# Fitting a minibinder to a GrpB family protein

An isoleucine sits on a helix of the target, a GrpB family protein from Bacillaceae, offering an oily surface amid charged neighbors. A 71-residue minibinder is modelled against it. All structures and binding outcomes here come from computation, not measurement.

Target sequence: MKKKIEIVPYRTSWEEDFQTEKKTIDLLLQEKAAIYHIGSTSIPNMFAEPIIDMMIVVKSLKKFDEYSDVLLTLGYEQMGDQCNQDRRFFIKCDEKCSFHIQVYAEGNTAIERNIAFREYMIAHTDQAIEYIKLKKELVKNNPKSKEEYKRGRKEFIDDIDQKAGEWKK

Starting binder: MESYFDYGNKSEEQIIEYIGFLLLAMQHYMQEFGITEKQINIEDFVKYMHEKFGIPAEDLRDLAGVYYRMQ

A model of the two together, with the target as the first chain:
Amino acid sequence: MKKKIEIVPYRTSWEEDFQTEKKTIDLLLQEKAAIYHIGSTSIPNMFAEPIIDMMIVVKSLKKFDEYSDVLLTLGYEQMGDQCNQDRRFFIKCDEKCSFHIQVYAEGNTAIERNIAFREYMIAHTDQAIEYIKLKKELVKNNPKSKEEYKRGRKEFIDDIDQKAGEWKK
Amino acid sequence: MESYFDYGNKSEEQIIEYIGFLLLAMQHYMQEFGITEKQINIEDFVKYMHEKFGIPAEDLRDLAGVYYRMQ
């Protein structure tokens, strides 16, 4: 039986949890990769599922694949993403919160897009409020379908990505 | 009409979780009008948030009441 989607208010512990996990990963990767806190848990006062989204930027995904098993030693599981071979995706579930890692090679446009999304939402609190309203409505209408929740957010996220890209120019 | 925050039968602990939304709304209002928290008139604030975002003024007023009792 699927559990209801849980959207919670911002927790300052999310930044602490990110920094702790980043420090561990930095050491294992010999500090050769840039690691970013992205997504809703990186935006102060945003409501989110308690999922810490991390983005790791490497020089080459092919070379990263040669040492990606270090993430498995931290309890991560690599998820299938056969339709998107230009990233790697890992998930670790913790009792307190989950960690999701997206890995991109330098030059991937997703890198700037993810960074700009966060910066834009921090600077545009009206859009942050609209995003919370959208999330609450989506959960109300389909409380147990993560697929519908992700689908219902896509148009908003795409619109913000476009606006954030123009805003940063 | 249902409460926007759905906290009618919820514990005070659950209502406190909705204080995060109040903080964001107040942050927006302060940014929009270039004022500090002490300068916020609650009735003007809830009216503005209702008119701009459709947030029920009574629910936001009640939430502000909880917040200021906790101060």

That isoleucine is target I129, and both helix 1 and helix 2 of the binder reach it. Each round alters the current lead, the best design so far, beginning with the starting binder.

## Round 1: F53Y

Binder F53, in helix 2, rests against target D126, I129 and E130, with a backbone hydrogen bond to K133. With tyrosine, predicted binding is weaker, so F53 stays. Y53 only grazes D126 and I129, suggesting that the added hydroxyl unseats the ring.

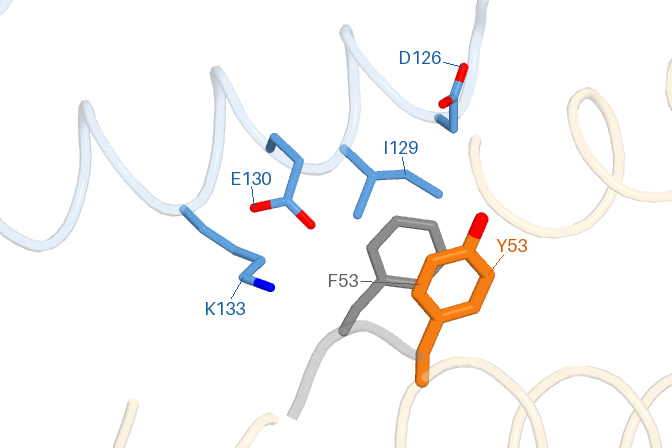
F53Y beside target D126, I129, E130 and K133, with the old side chain gray, the new one orange and target residues blue. In every panel, a dashed line is a polar contact in that particular model; the description keeps to bonds found in a majority of the models.

## Round 2: E17Y

Binder E17, in helix 1, touches target P9. Tyrosine brings a predicted gain and enters the current lead. It keeps that contact, while binder Y18 also meets P9 and binder F5 reaches target F47. Aromatic rings stack well on proline, which may explain the gain.

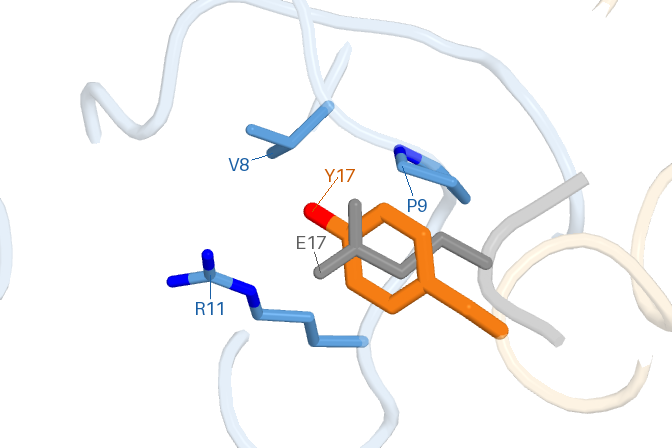
E17Y beside target V8, P9 and R11.

## Round 3: Y18F and F53L

Binder Y18 lies against target P9 and F47, while binder F53 covers the patch around target I129. Changed together, they give a large predicted loss, and both are dropped. The binder can no longer be placed reliably, and neither change can be blamed alone.

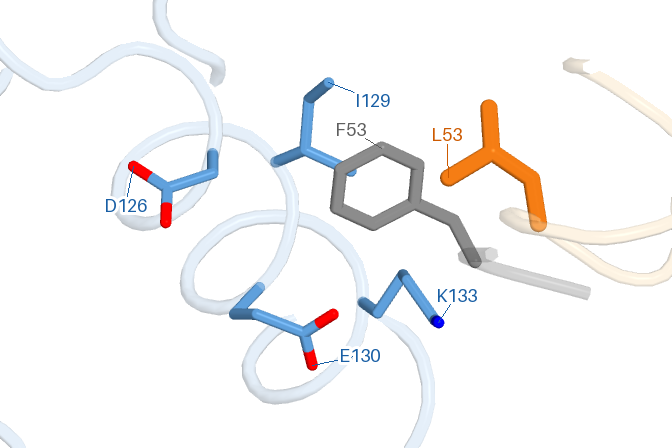
F53L beside target D126, I129, E130 and K133.

## Round 4: H28F

Binder H28, in helix 1, hydrogen-bonds to target T125 and contacts D126 and I129. Predicted affinity falls sharply with phenylalanine, so H28 remains. The new ring touches the same residues but cannot form the hydrogen bond, the likely source of the loss.

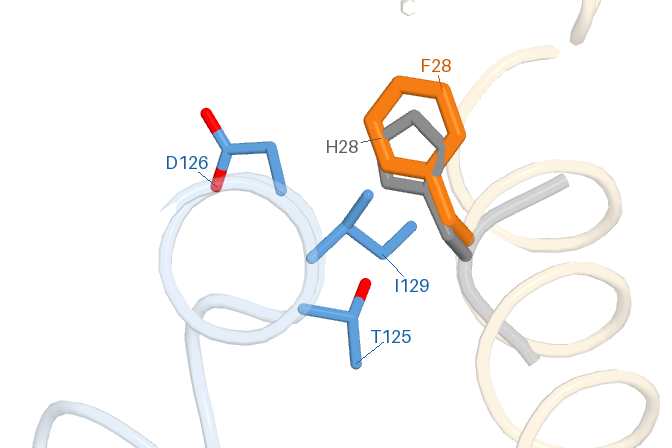
H28F beside target T125, D126 and I129.

## Round 5: L24A and A25S

In helix 1, binder L24 nestles among target T125, A128 and I129, and its neighbor A25 skims I129. Predicted binding is far weaker for the pair, which is discarded. No dependable binding arrangement emerges. Lost hydrophobic bulk, added polarity or both could be responsible.

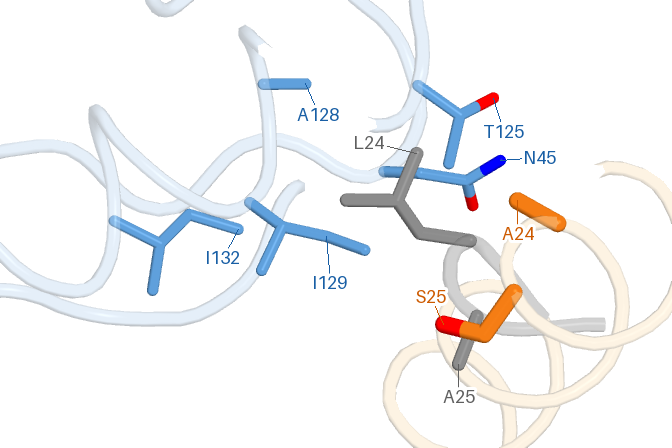
L24A and A25S beside target N45, T125, A128, I129 and I132.

## Round 6: F53W

Tryptophan enlarges the binder ring that meets target D126, I129 and E130. The predicted loss is large, and F53 is retained. The model finds no convincing placement for the binder, perhaps because the double ring is too bulky here.

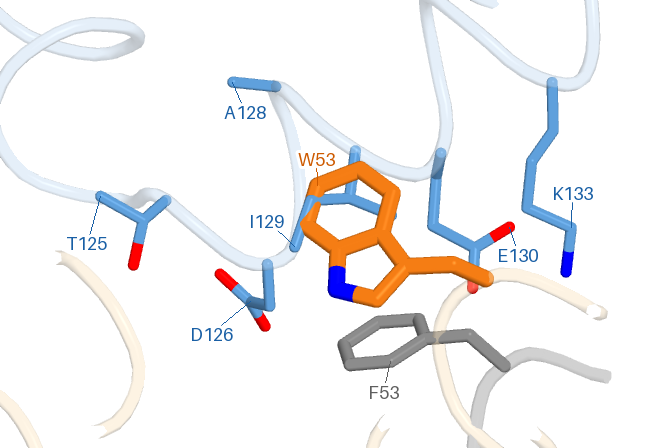
F53W, laid onto the earlier design's pose, near target D126, I129, E130 and K133.

## Round 7: F21Y

Binder F21, in helix 1, presses against target F47 and I132. Predicted affinity is much lower with tyrosine, which is set aside. Y21 only brushes target F47, I129 and K133, and binder Y4 loses target K136. A hydroxyl is probably costly to bury in this nonpolar patch.

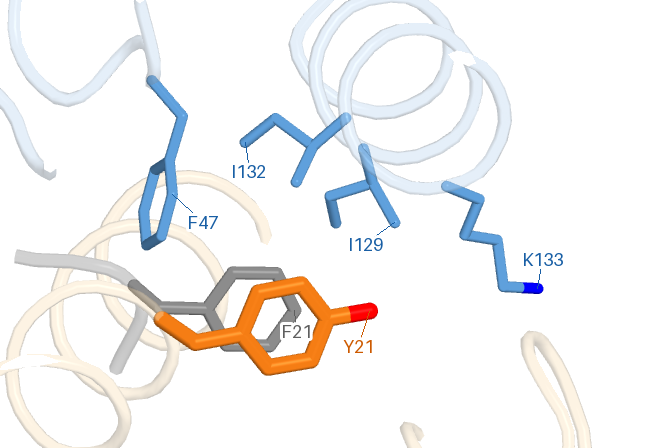
F21Y beside target F47, I129, I132 and K133.

## Round 8: A25M

Binder A25 scarcely reaches target I129. With methionine, predicted affinity falls, so alanine stays. M25 does settle against I129, but binder Y4, F5 and Y18 lose contacts with target K133, F47 and P9, respectively. The longer side chain may shift the whole binder.

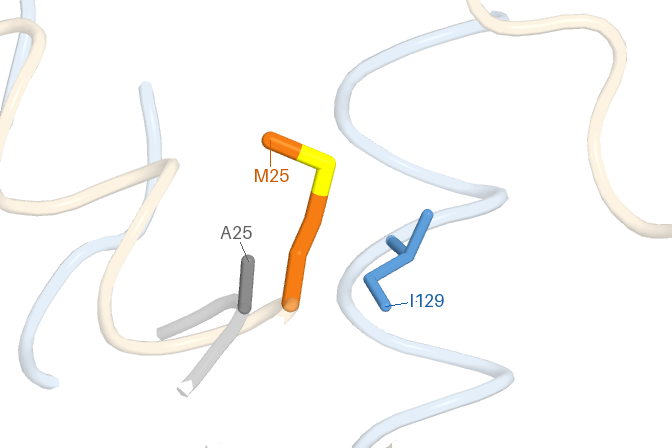
A25M beside target I129.

## Round 9: F53K

Lysine replaces the binder ring lying on target D126, I129 and E130. Predicted binding is much weaker, and the current lead stands. The binder's position becomes uncertain. Nearby acidic residues apparently cannot compensate for losing a ring against I129.

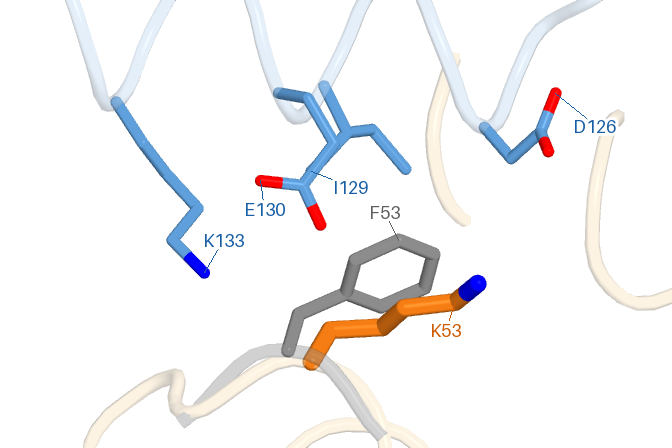
F53K, laid onto the earlier design's pose, near target D126, I129, E130 and K133.

## Round 10: Y18V

Binder Y18 spans target P9 and F47 from helix 1. Valine causes a large predicted loss and is rejected. It makes no lasting target contact, and binder Y4 lets go of target K133 and K136. Valine seems too short, and its branching is also less suited to a helix.

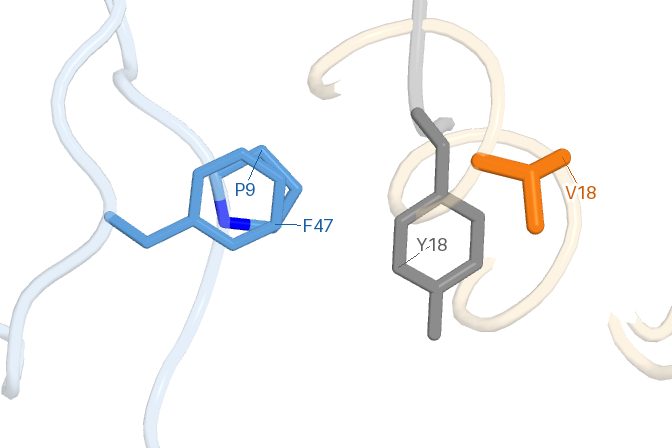
Y18V beside target P9 and F47.

## Round 11: Y4I

Y4, in the binder's opening loop, touches target K133 and K136, with a backbone hydrogen bond to the latter. Predicted affinity rises sharply with isoleucine, which joins the current lead. I4 keeps the K136 interactions and takes over from binder F5 against target F47. Binder D6 gains a salt bridge to K136, while binder M1 and E2 reach target K133 and K140. A compact hydrophobic side chain plausibly seats the whole loop better.

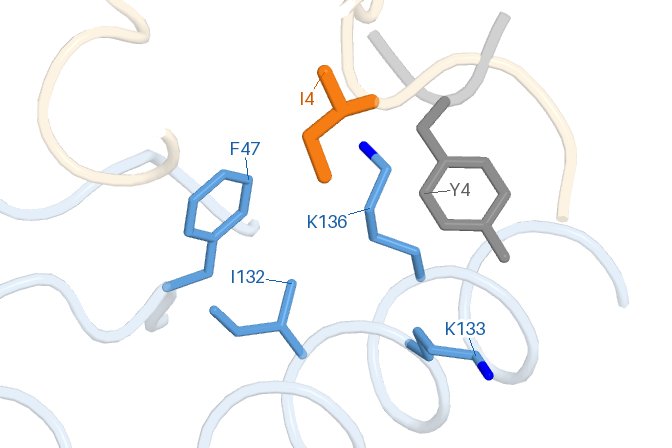
Y4I beside target F47, I132, K133 and K136.

## Round 12: Y17E and G20P

Binder Y17 now touches target P9 and hydrogen-bonds to R11, while binder G20 hardly meets target N45. Together the changes yield a predicted gain, and both carry forward. The restored E17 keeps only P9, and P20 fits against target Y10 and N45. That added packing may outweigh the lost hydrogen bond, though neither change is tested alone on this lead.

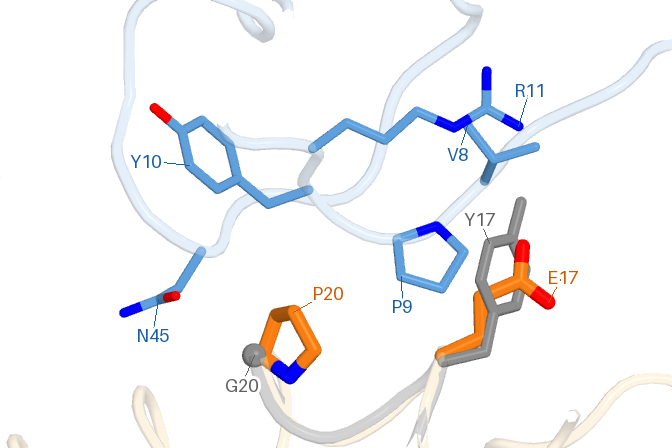
Y17E and G20P beside target V8, P9, Y10, R11 and N45.

## Round 13: E2L and L24F

Binder E2 forms a salt bridge with target K140, and binder L24 contacts target T125, A128 and I129. Predicted affinity is far lower, so neither change is kept. L2 touches K140 without pairing charges. F24 adds target N45 and I132, but binder P20 loses Y10 and N45. Crowding, the missing salt bridge or both may be the cause.

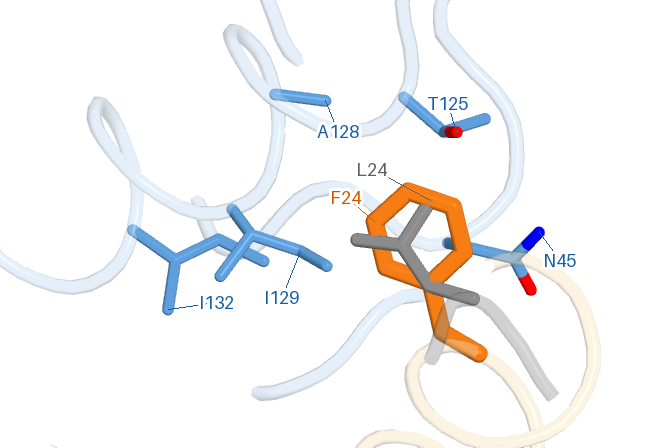
L24F beside target N45, T125, A128, I129 and I132.

## Round 14: L24Y

Binder L24, against target T125, A128 and I129, now changes alone. A large predicted loss follows, and leucine stays. Y24 hydrogen-bonds to the backbone of target P44 and reaches N45, M46 and I132, but leaves I129. These new contacts apparently cannot replace leucine's fit on the target helix.

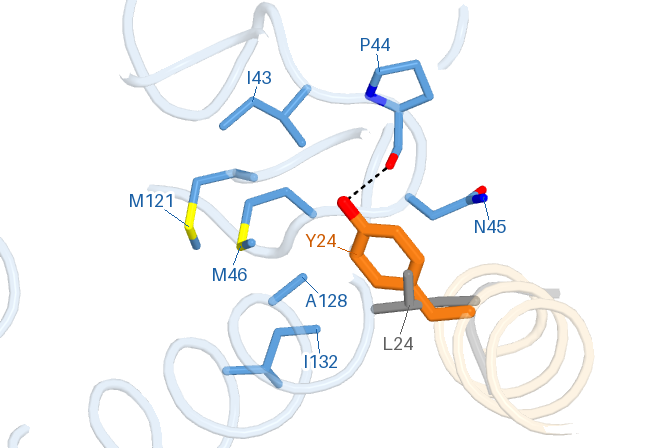
L24Y beside target P44, N45, M46, A128 and I132.

## Round 15: Y7K

Binder Y7 lies in the opening loop without persistent target contact. Predicted binding is about the same with lysine, and the current lead holds. K7 is likewise unengaged, which probably explains the indifference.

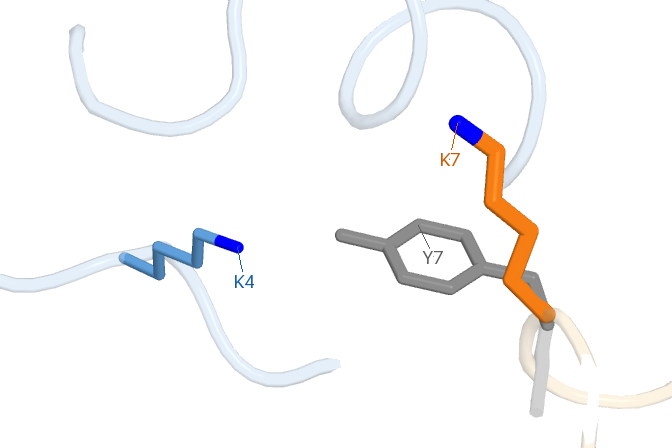
Y7K beside target K4.

## Round 16: Q14V and M49V

Binder Q14, in helix 1, has no stable target partner, and M49, in helix 2, just grazes target I129. Predicted affinity is essentially unchanged, so the pair is not adopted. Neither valine engages the target. Contacts gained and lost elsewhere may cancel out.

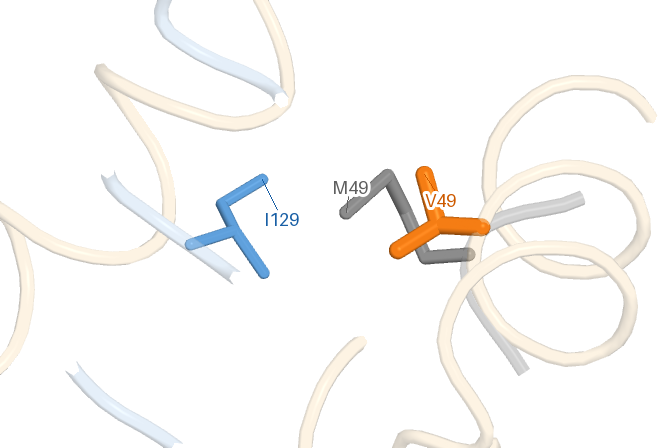
M49V beside target I129.

## Round 17: Y18H

Histidine replaces the binder tyrosine resting on target P9 and F47. Predicted binding holds roughly level, and Y18 stays. H18 keeps both contacts, suggesting that another flat ring can serve where valine cannot.

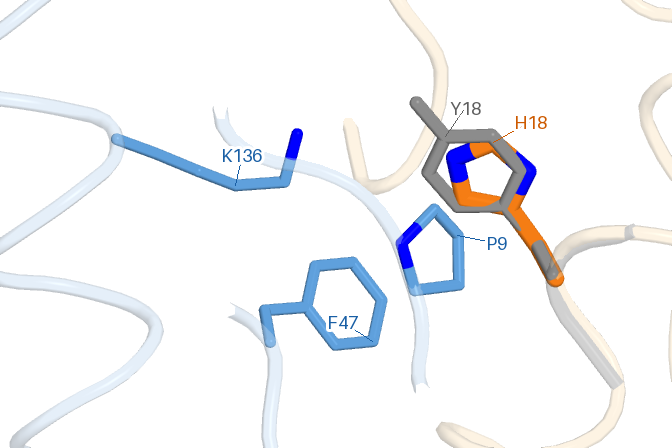
Y18H beside target P9, F47 and K136.

## What the target wants

The best design comes from round 12, with far stronger predicted binding than the start. Because position 17 returns to glutamate, it differs only by Y4I and G20P.

Final binder: MESIFDYGNKSEEQIIEYIPFLLLAMQHYMQEFGITEKQINIEDFVKYMHEKFGIPAEDLRDLAGVYYRMQ

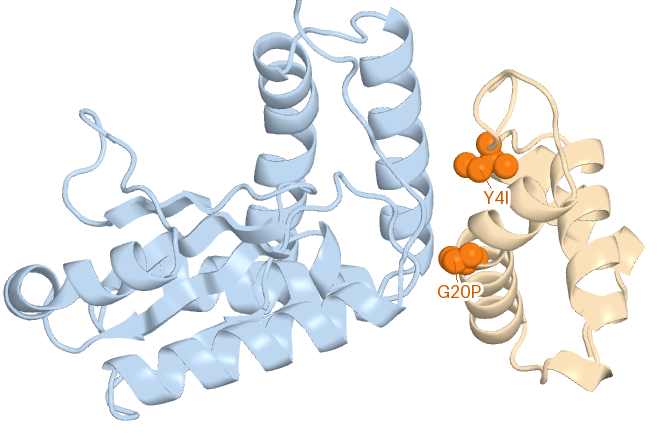
The final complex, with the target pale blue, the binder pale orange and the side chains changed by Y4I and G20P as orange spheres.

The predictions favor a closely fitted hydrophobic center: binder F21 against target F47, I129 and I132, with binder L24 and F53 around I129. Beside it, they favor a hydrogen-bonding side chain at binder position 28, where histidine meets target T125.

At the edges, they favor isoleucine at binder position 4 against target F47, in a loop whose acidic E2 and D6 pair with target K140 and K136. A flat ring suits position 18, and P20, accompanied by E17, covers target Y10 and N45. Binder positions 7, 14 and 49 tolerate the changes tried.

They argue against hydroxyls on binder F21 or F53, extra bulk at 24, 25 or 53, lysine at 53, a nonpolar ring at 28 and a short side chain at 18.